Substitutions in a minibinder against tripartite motif-containing protein 2

The target is tripartite motif-containing protein 2 from the zebra mussel, Dreissena polymorpha, possibly a single domain of it. The site consists mostly of strands and adjoining loops, which the 90-residue binder meets largely with strands of its own.

Target sequence: MIKGDANTCCITGICETASEALLITDQHNRKVKLLDRTYKVVAHYDLPNTPWSMCSIDSSLAAENMSNKEVHFIRVTNGQLIKDRILKLEHCCIGIAHQDSNLYITDGTALYHYTVNGTLVREMFRDTSGP

Starting binder: MHVQKILNQLNLLLQLLDGGNFVLKVEKDKDPSKPPRAIGVYTDKNGNYVAVRAKLSSEKAIDEMIDSIPNVSDKDKELMKSEVRKFISQ

Here is the predicted structure of the unmutated complex.
Amino acid sequence: MIKGDANTCCITGICETASEALLITDQHNRKVKLLDRTYKVVAHYDLPNTPWSMCSIDSSLAAENMSNKEVHFIRVTNGQLIKDRILKLEHCCIGIAHQDSNLYITDGTALYHYTVNGTLVREMFRDTSGP
Amino acid sequence: MHVQKILNQLNLLLQLLDGGNFVLKVEKDKDPSKPPRAIGVYTDKNGNYVAVRAKLSSEKAIDEMIDSIPNVSDKDKELMKSEVRKFISQ
Repeated sequence: MIKGDANTCCITGICETASEALLITDQHNRKVKLLDRTYKVVAHYDLPNTPWSMCSIDSSLAAENMSNKEVHFIRVTNGQLIKDRILKLEHCCIGIAHQDSNLYITDGTALYHYTVNGTLVREMFRDTSGP
Repeated sequence: MHVQKILNQLNLLLQLLDGGNFVLKVEKDKDPSKPPRAIGVYTDKNGNYVAVRAKLSSEKAIDEMIDSIPNVSDKDKELMKSEVRKFISQ
């Protein structure tokens, strides 16, 4: 918890950046937080909506997704978090992963394959095997 | 099911959906001779962030890491162990 947090922290995403720094999403405070090697918050980025998940793209760029159909790309530079760009989706997103310049995004029932540039390649499958 | 899963070839992410303040990421090494690595983050009772890091070189290492997480139900712990074992065995 840091100054400016109105709510108890709720961590929903984590990824590593360069030099063993960590990025986490705090859903209830709508923030991305940058932690140093001692897990102290050294920077934060306020989000306009509720974050769900995060993945790293490379050592200085991460993507975090919000339920309002947006993926925000955030650059880590000199202990700061800087907006890079926003990808808008035609479906909700609650989970995101990256591999080899591809994004894999889920809305809870289907898995979608995107390029990192935001082009939908295909819906890979729809999972109906819940409870 | 209180644990949400996101999976690709090298990464498993597990997060508690309700009441939990914990996320766990498991990543396979590009070198298949090296063990998978885990990192998790939670908040302690004072609001400080605590990270757990482990090399998952054995079934015991998986169990010990997950069992060390405070305030997670036995049911959710067992589900997490199962998901990690499935991921590692792929």

All structures and binding effects here are computed, and however plausible, none has been measured. Each mutant is compared with the parent sequence, the best design up to that point. Substitutions are always in the binder.

If Ile6→Gln, Leu10→Pro and Ile39→Glu are applied together, binding is predicted to go down. In the parent, Ile6 rests on target Gly95, Leu10 grazes target Gln99, and Ile39 lies against target Ile14 and Leu22. The mutant has no reliable pose. Proline in a strand and charge on a nonpolar patch are both plausible causes.

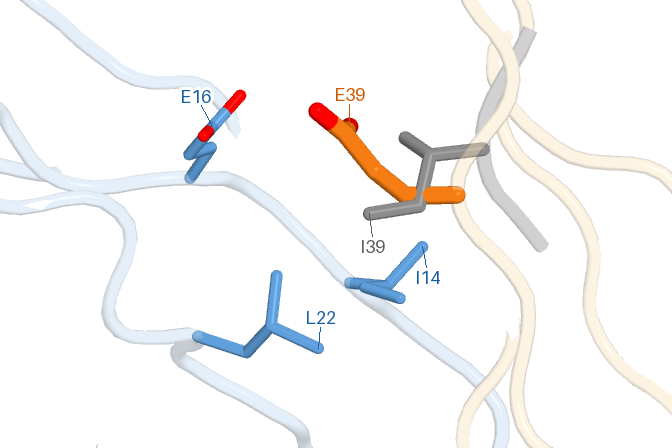
Ile39→Glu beside target Ile14, Glu16 and Leu22, with the old side chain gray, the new one orange and target residues blue. Only one of the repeated predictions is pictured each time, with dashes for its possible hydrogen bonds; the text counts only contacts that most of the models share.

For the Leu7→Phe mutant, predicted binding improves. This loop leucine has no consistent partner, whereas phenylalanine reaches target Tyr104 and Met124, and binder Leu10 settles against target Gln99. The larger ring probably spans a gap that leucine cannot. This mutant becomes the parent.

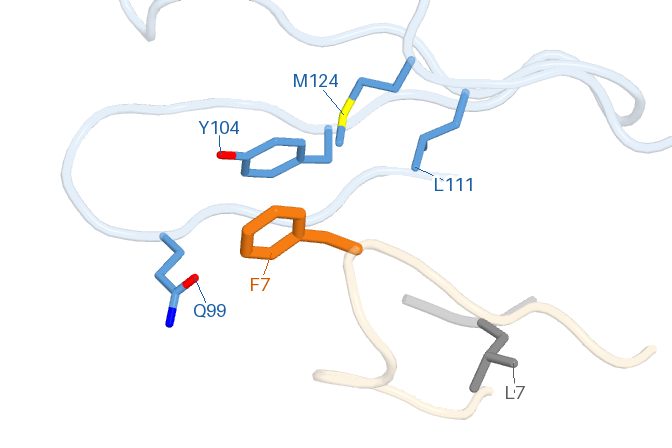
Leu7→Phe near target Gln99, Tyr104 and Met124, with the old binder laid onto the new pose.

With Ile6→Pro, Phe7→Asn and Ala51→Ser included, the binder is expected to underperform the parent by far. Ile6 ordinarily covers target Gly95 to Ala97, Phe7 meets target Tyr104 and Met124, and Ala51 touches target Tyr39. No dependable pose emerges, and the blame cannot be divided among these changes to nonpolar contacts.

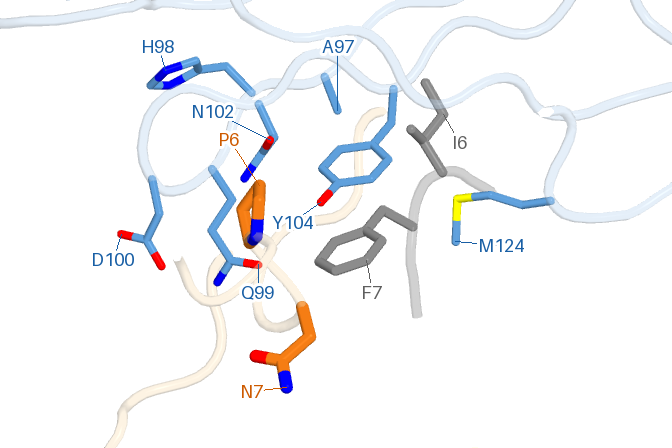
Ile6→Pro and Phe7→Asn near target Ala97, Tyr104 and Met124, with the mutant laid onto the parent's pose.

The computed consequence of Tyr49→Phe is strengthened binding. The tyrosine, on the fifth strand, hydrogen-bonds to target Lys33 amid largely nonpolar neighbors. Phenylalanine gives up that bond but stays against target Ile11, Ile24, Leu35 and Val41, and the binder repositions. The hydroxyl may cost more to bury than its bond repays. Phe49 joins Phe7 in the parent.

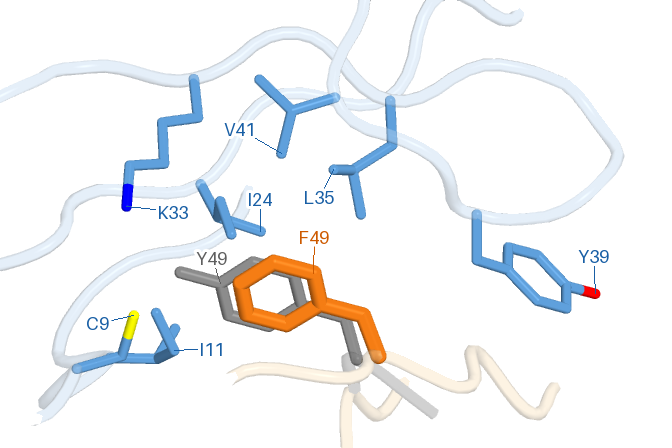
Tyr49→Phe among target Ile11, Ile24, Lys33, Leu35 and Val41.

When Thr43→Val is modeled, the complex is destabilized. Threonine, on the fourth strand, sits against target Ile11, which the similarly sized valine only brushes. The pose moves, and binder Val41 leaves target Ile24, so a more hydrophobic side chain does not guarantee closer packing.

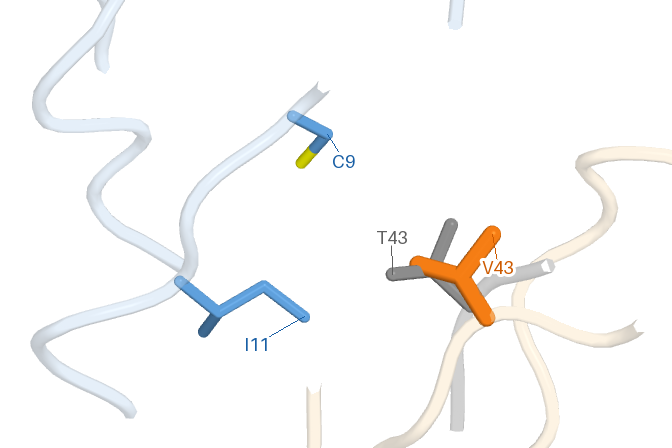
Thr43→Val beside target Cys9 and Ile11.

Predicted binding after Leu13→Gln is greatly reduced. Both side chains lie against target Thr12 from the second strand. Glutamine adds polarity without gaining a hydrogen bond here, but the contacts do not explain so large a loss.

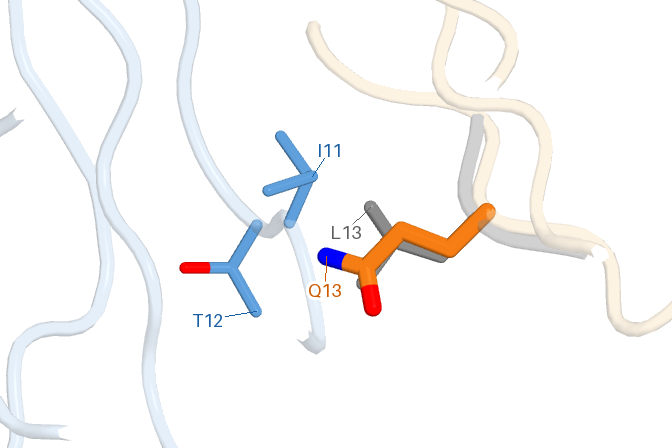
Leu13→Gln beside target Ile11 and Thr12.

If Tyr42→Trp is applied, binding is expected to fall. Tyrosine makes no lasting target contact, and tryptophan merely skims target Ile11. Binder Ile39 and Phe49 gain contacts, but Val41 loses target Ile24, suggesting that the extra bulk disturbs the fourth strand.

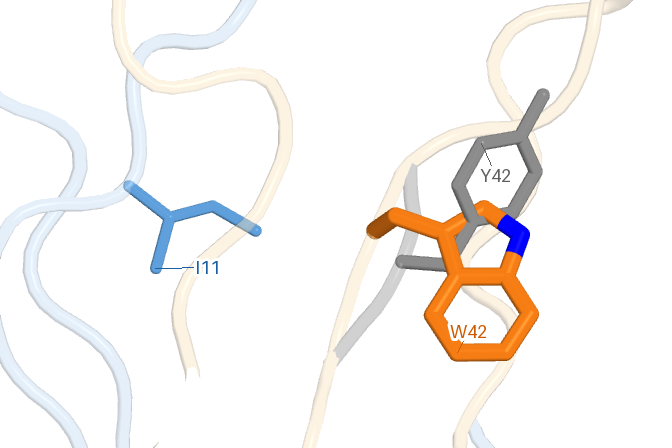
Tyr42→Trp near target Ile11.

For the Lys45→Pro mutant, modeled binding deteriorates sharply. Either loop residue scarcely reaches target Thr8. Elsewhere, binder Asn21 loses its hydrogen bond to the backbone of target Ile11, and Val41 parts from target Ile24. Proline's restricted backbone may reshape the loop and displace the neighboring strands.

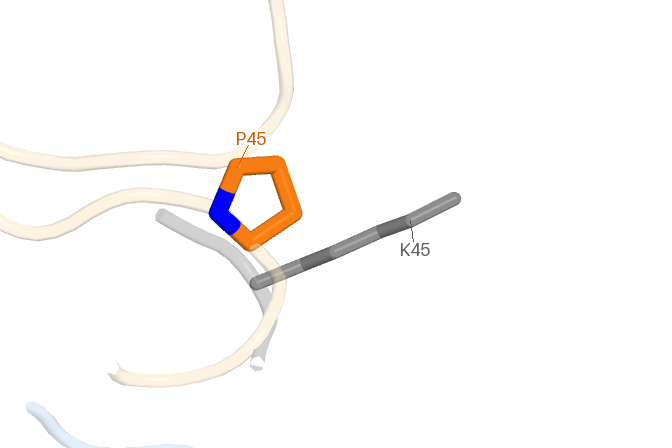
Lys45→Pro, with no target residue close enough to be drawn.

With Val50→Arg included, the binder is predicted to trail the parent. Valine, on the fifth strand, rests against target Tyr39, while the long, charged arginine makes only glancing contact. The binder shifts, and its Phe7 leaves target Gly95 and Thr106.

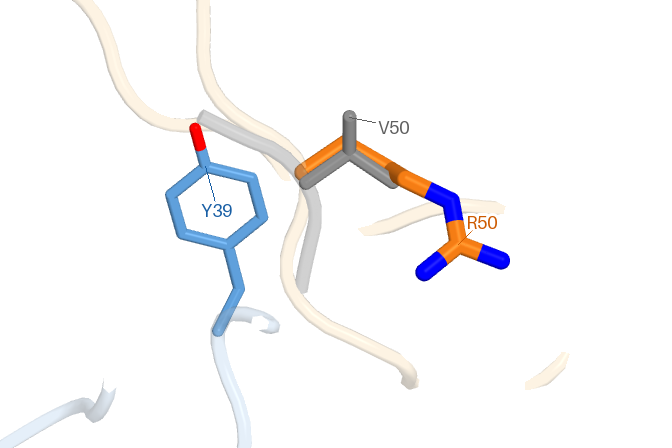
Val50→Arg beside target Tyr39.

The predicted consequence of combining Leu13→Gln, Ile39→Val and Val50→Arg is stronger binding. Gln13 keeps leucine's contact with target Thr12 and now hydrogen-bonds to the backbone of target Ile11. Val39, like isoleucine, touches target Ile14 and Glu16, and Arg50 again only grazes target Tyr39. In the shifted pose, binder Gln4 bonds to the backbone of target Ile94, and Ile6 gains target Gly95 and Ile96.

Gln13 and Arg50 each fare worse alone, so their effects appear to depend on context. Val39 is never tested alone and cannot be given the credit. All three pass into the parent.

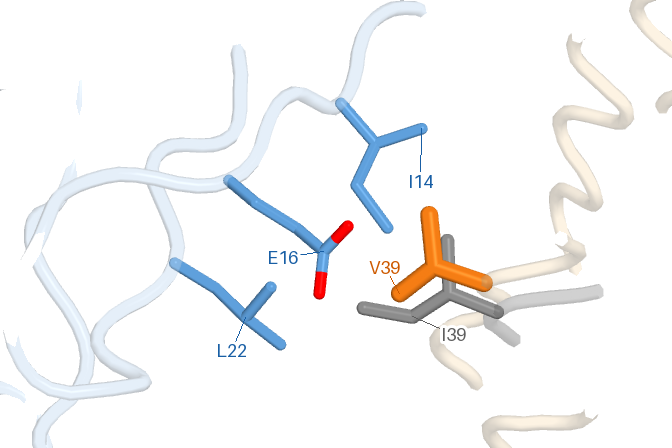
Ile39→Val beside target Ile14, Glu16 and Leu22.

When Val23→Leu, Thr43→Val and Ser89→Lys are modeled together, the complex is strongly destabilized. Leu23, on the third strand, adds target Gly13 to valine's contacts with target Ile11, Thr12 and Ile14. Val43 loosens against target Ile11, and helix position 89 has no steady contact either way. Binder Gln4 loses its bond to target Ile94.

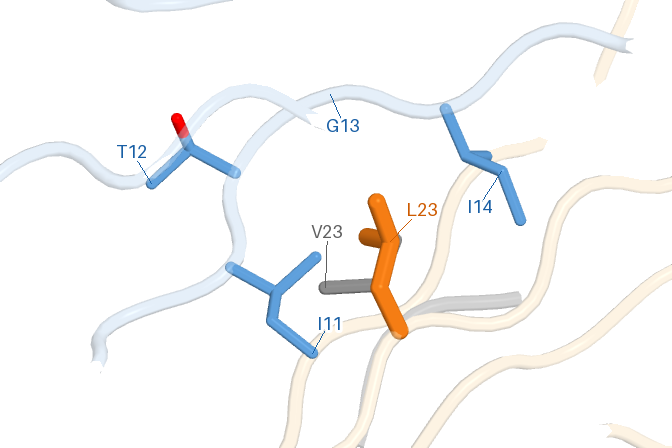
Val23→Leu against target Ile11, Thr12, Gly13 and Ile14.

Computed binding after Asn48→Asp is essentially unchanged. Neither side chain engages the target consistently from the fifth strand, which probably explains why the charge is tolerated. The parent keeps Asn48.

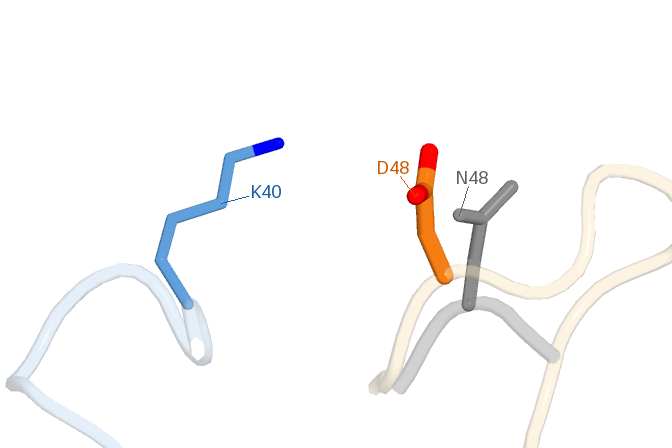
Asn48→Asp near target Lys40.

If Thr43→Val is applied alone to this parent, predicted binding drops steeply. Threonine's packing against target Ile11 gives way to faint contact with target Cys9 and Ile11. Farther off, binder Ile6 loses target Tyr104 and Thr106. Threonine's hydroxyl may help position the binder, although it shows no hydrogen bond to the target.

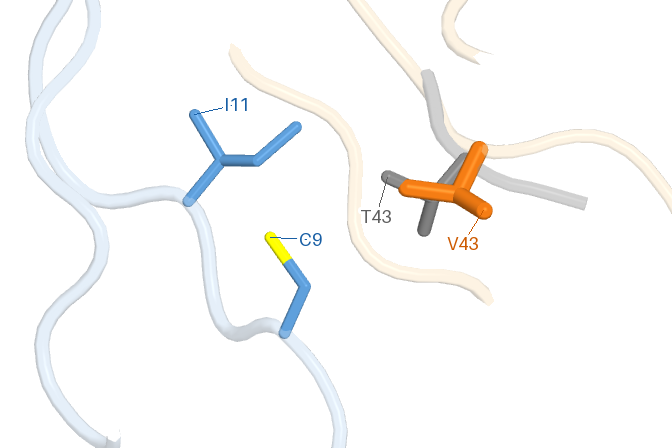
Thr43→Val near target Cys9 and Ile11.

For the mutant combining Val23→Leu, Thr43→Val and Asn48→Asp, binding is expected to deteriorate. Leu23 again reaches target Gly13, Val43 withdraws from target Ile11, and Asp48 finds no partner. Binder Ile6 and Phe7 lose contacts with target Tyr104 and Gln99, respectively, as they do with Val43 alone.

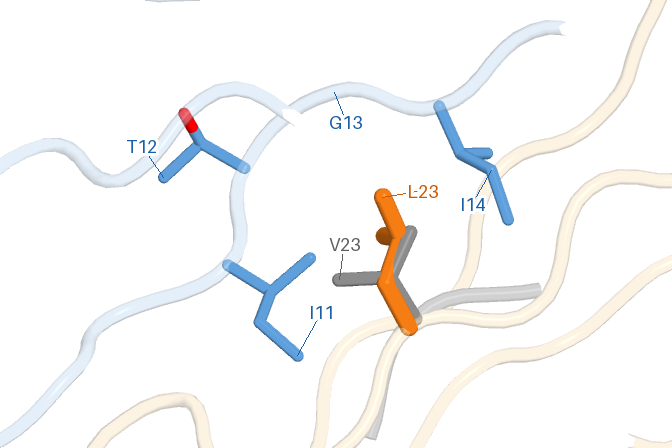
Val23→Leu near target Ile11, Thr12, Gly13 and Ile14.

With only Val23→Leu included, the binder is predicted to underperform the parent. Leucine keeps valine's partners and adds target Gly13, but the pose changes, pulling binder Gln4 from target Ile94 and Ile6 from target Gly95 and Ile96. The longer side chain probably wedges the binder out of position.

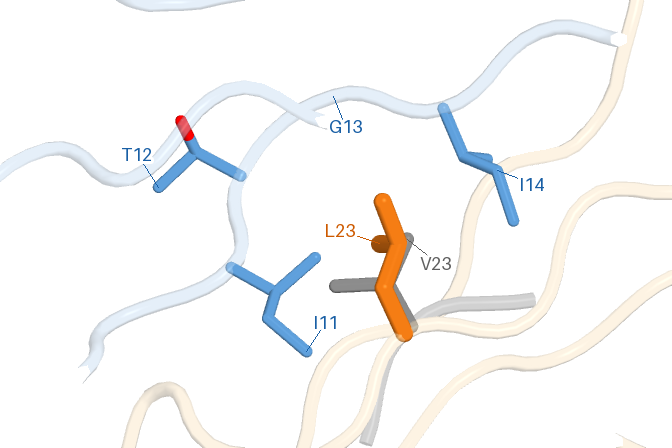
Val23→Leu beside target Ile11, Thr12, Gly13 and Ile14.

The modeled consequence of Gln4→Ile is much weaker binding. Glutamine, on the first strand, hydrogen-bonds to the backbone of target Ile94. Isoleucine's side chain cannot form such a bond and hardly reaches target Trp52 or Ile94. Binder Ile6 also loses target Tyr104, suggesting that glutamine anchors this strand.

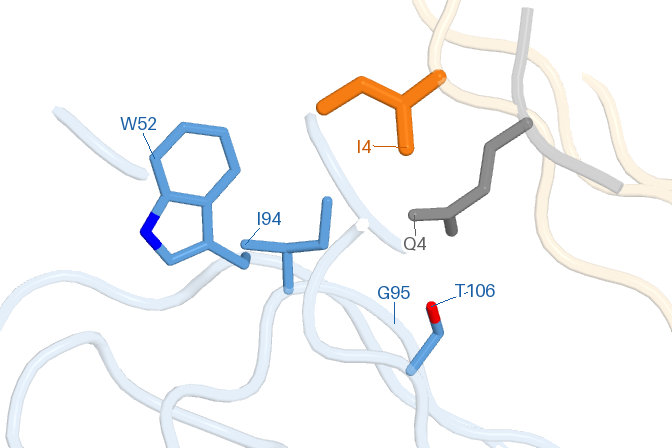
Gln4→Ile near target Trp52, Ile94, Gly95 and Thr106.

The best design carries Leu7→Phe, Leu13→Gln, Ile39→Val, Tyr49→Phe and Val50→Arg. It is predicted to bind far better than the starting binder, and its interface is modeled with confidence.

Final binder: MHVQKIFNQLNLQLQLLDGGNFVLKVEKDKDPSKPPRAVGVYTDKNGNFRAVRAKLSSEKAIDEMIDSIPNVSDKDKELMKSEVRKFISQ

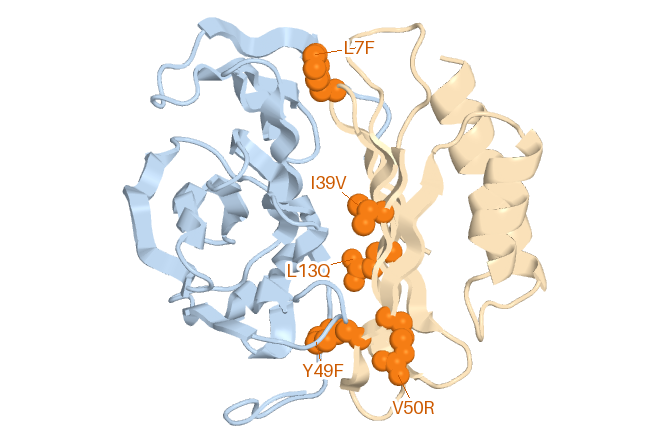
The whole final complex, with the target pale blue, the binder pale orange and side chains that differ from the start as orange spheres.

Against this target, the predictions favor nonpolar side chains of the right size on two patches. Around target Ile11, Ile14 and Ile24, they favor compact valines at binder positions 23, 39 and 41, threonine at 43 and phenylalanine at 49. Around target Gly95 to Ala97 and Tyr104, they favor isoleucine at 6, with phenylalanine beside it at 7.

Polar side chains suit positions where they find a partner. Binder Gln4, Gln13, Asn21 and Lys25 bond to the target backbone, while Lys30 and Arg53 form salt bridges with target Asp100 and Glu16. Gln13 and Arg50, however, are supported only in combination with each other and Val39.

The predictions disfavor extra bulk at binder positions 23 and 42, nonpolar replacements for Gln4 or Thr43, and proline at 45. Prolines at 6 and 10 are also suspect, though neither is tested alone.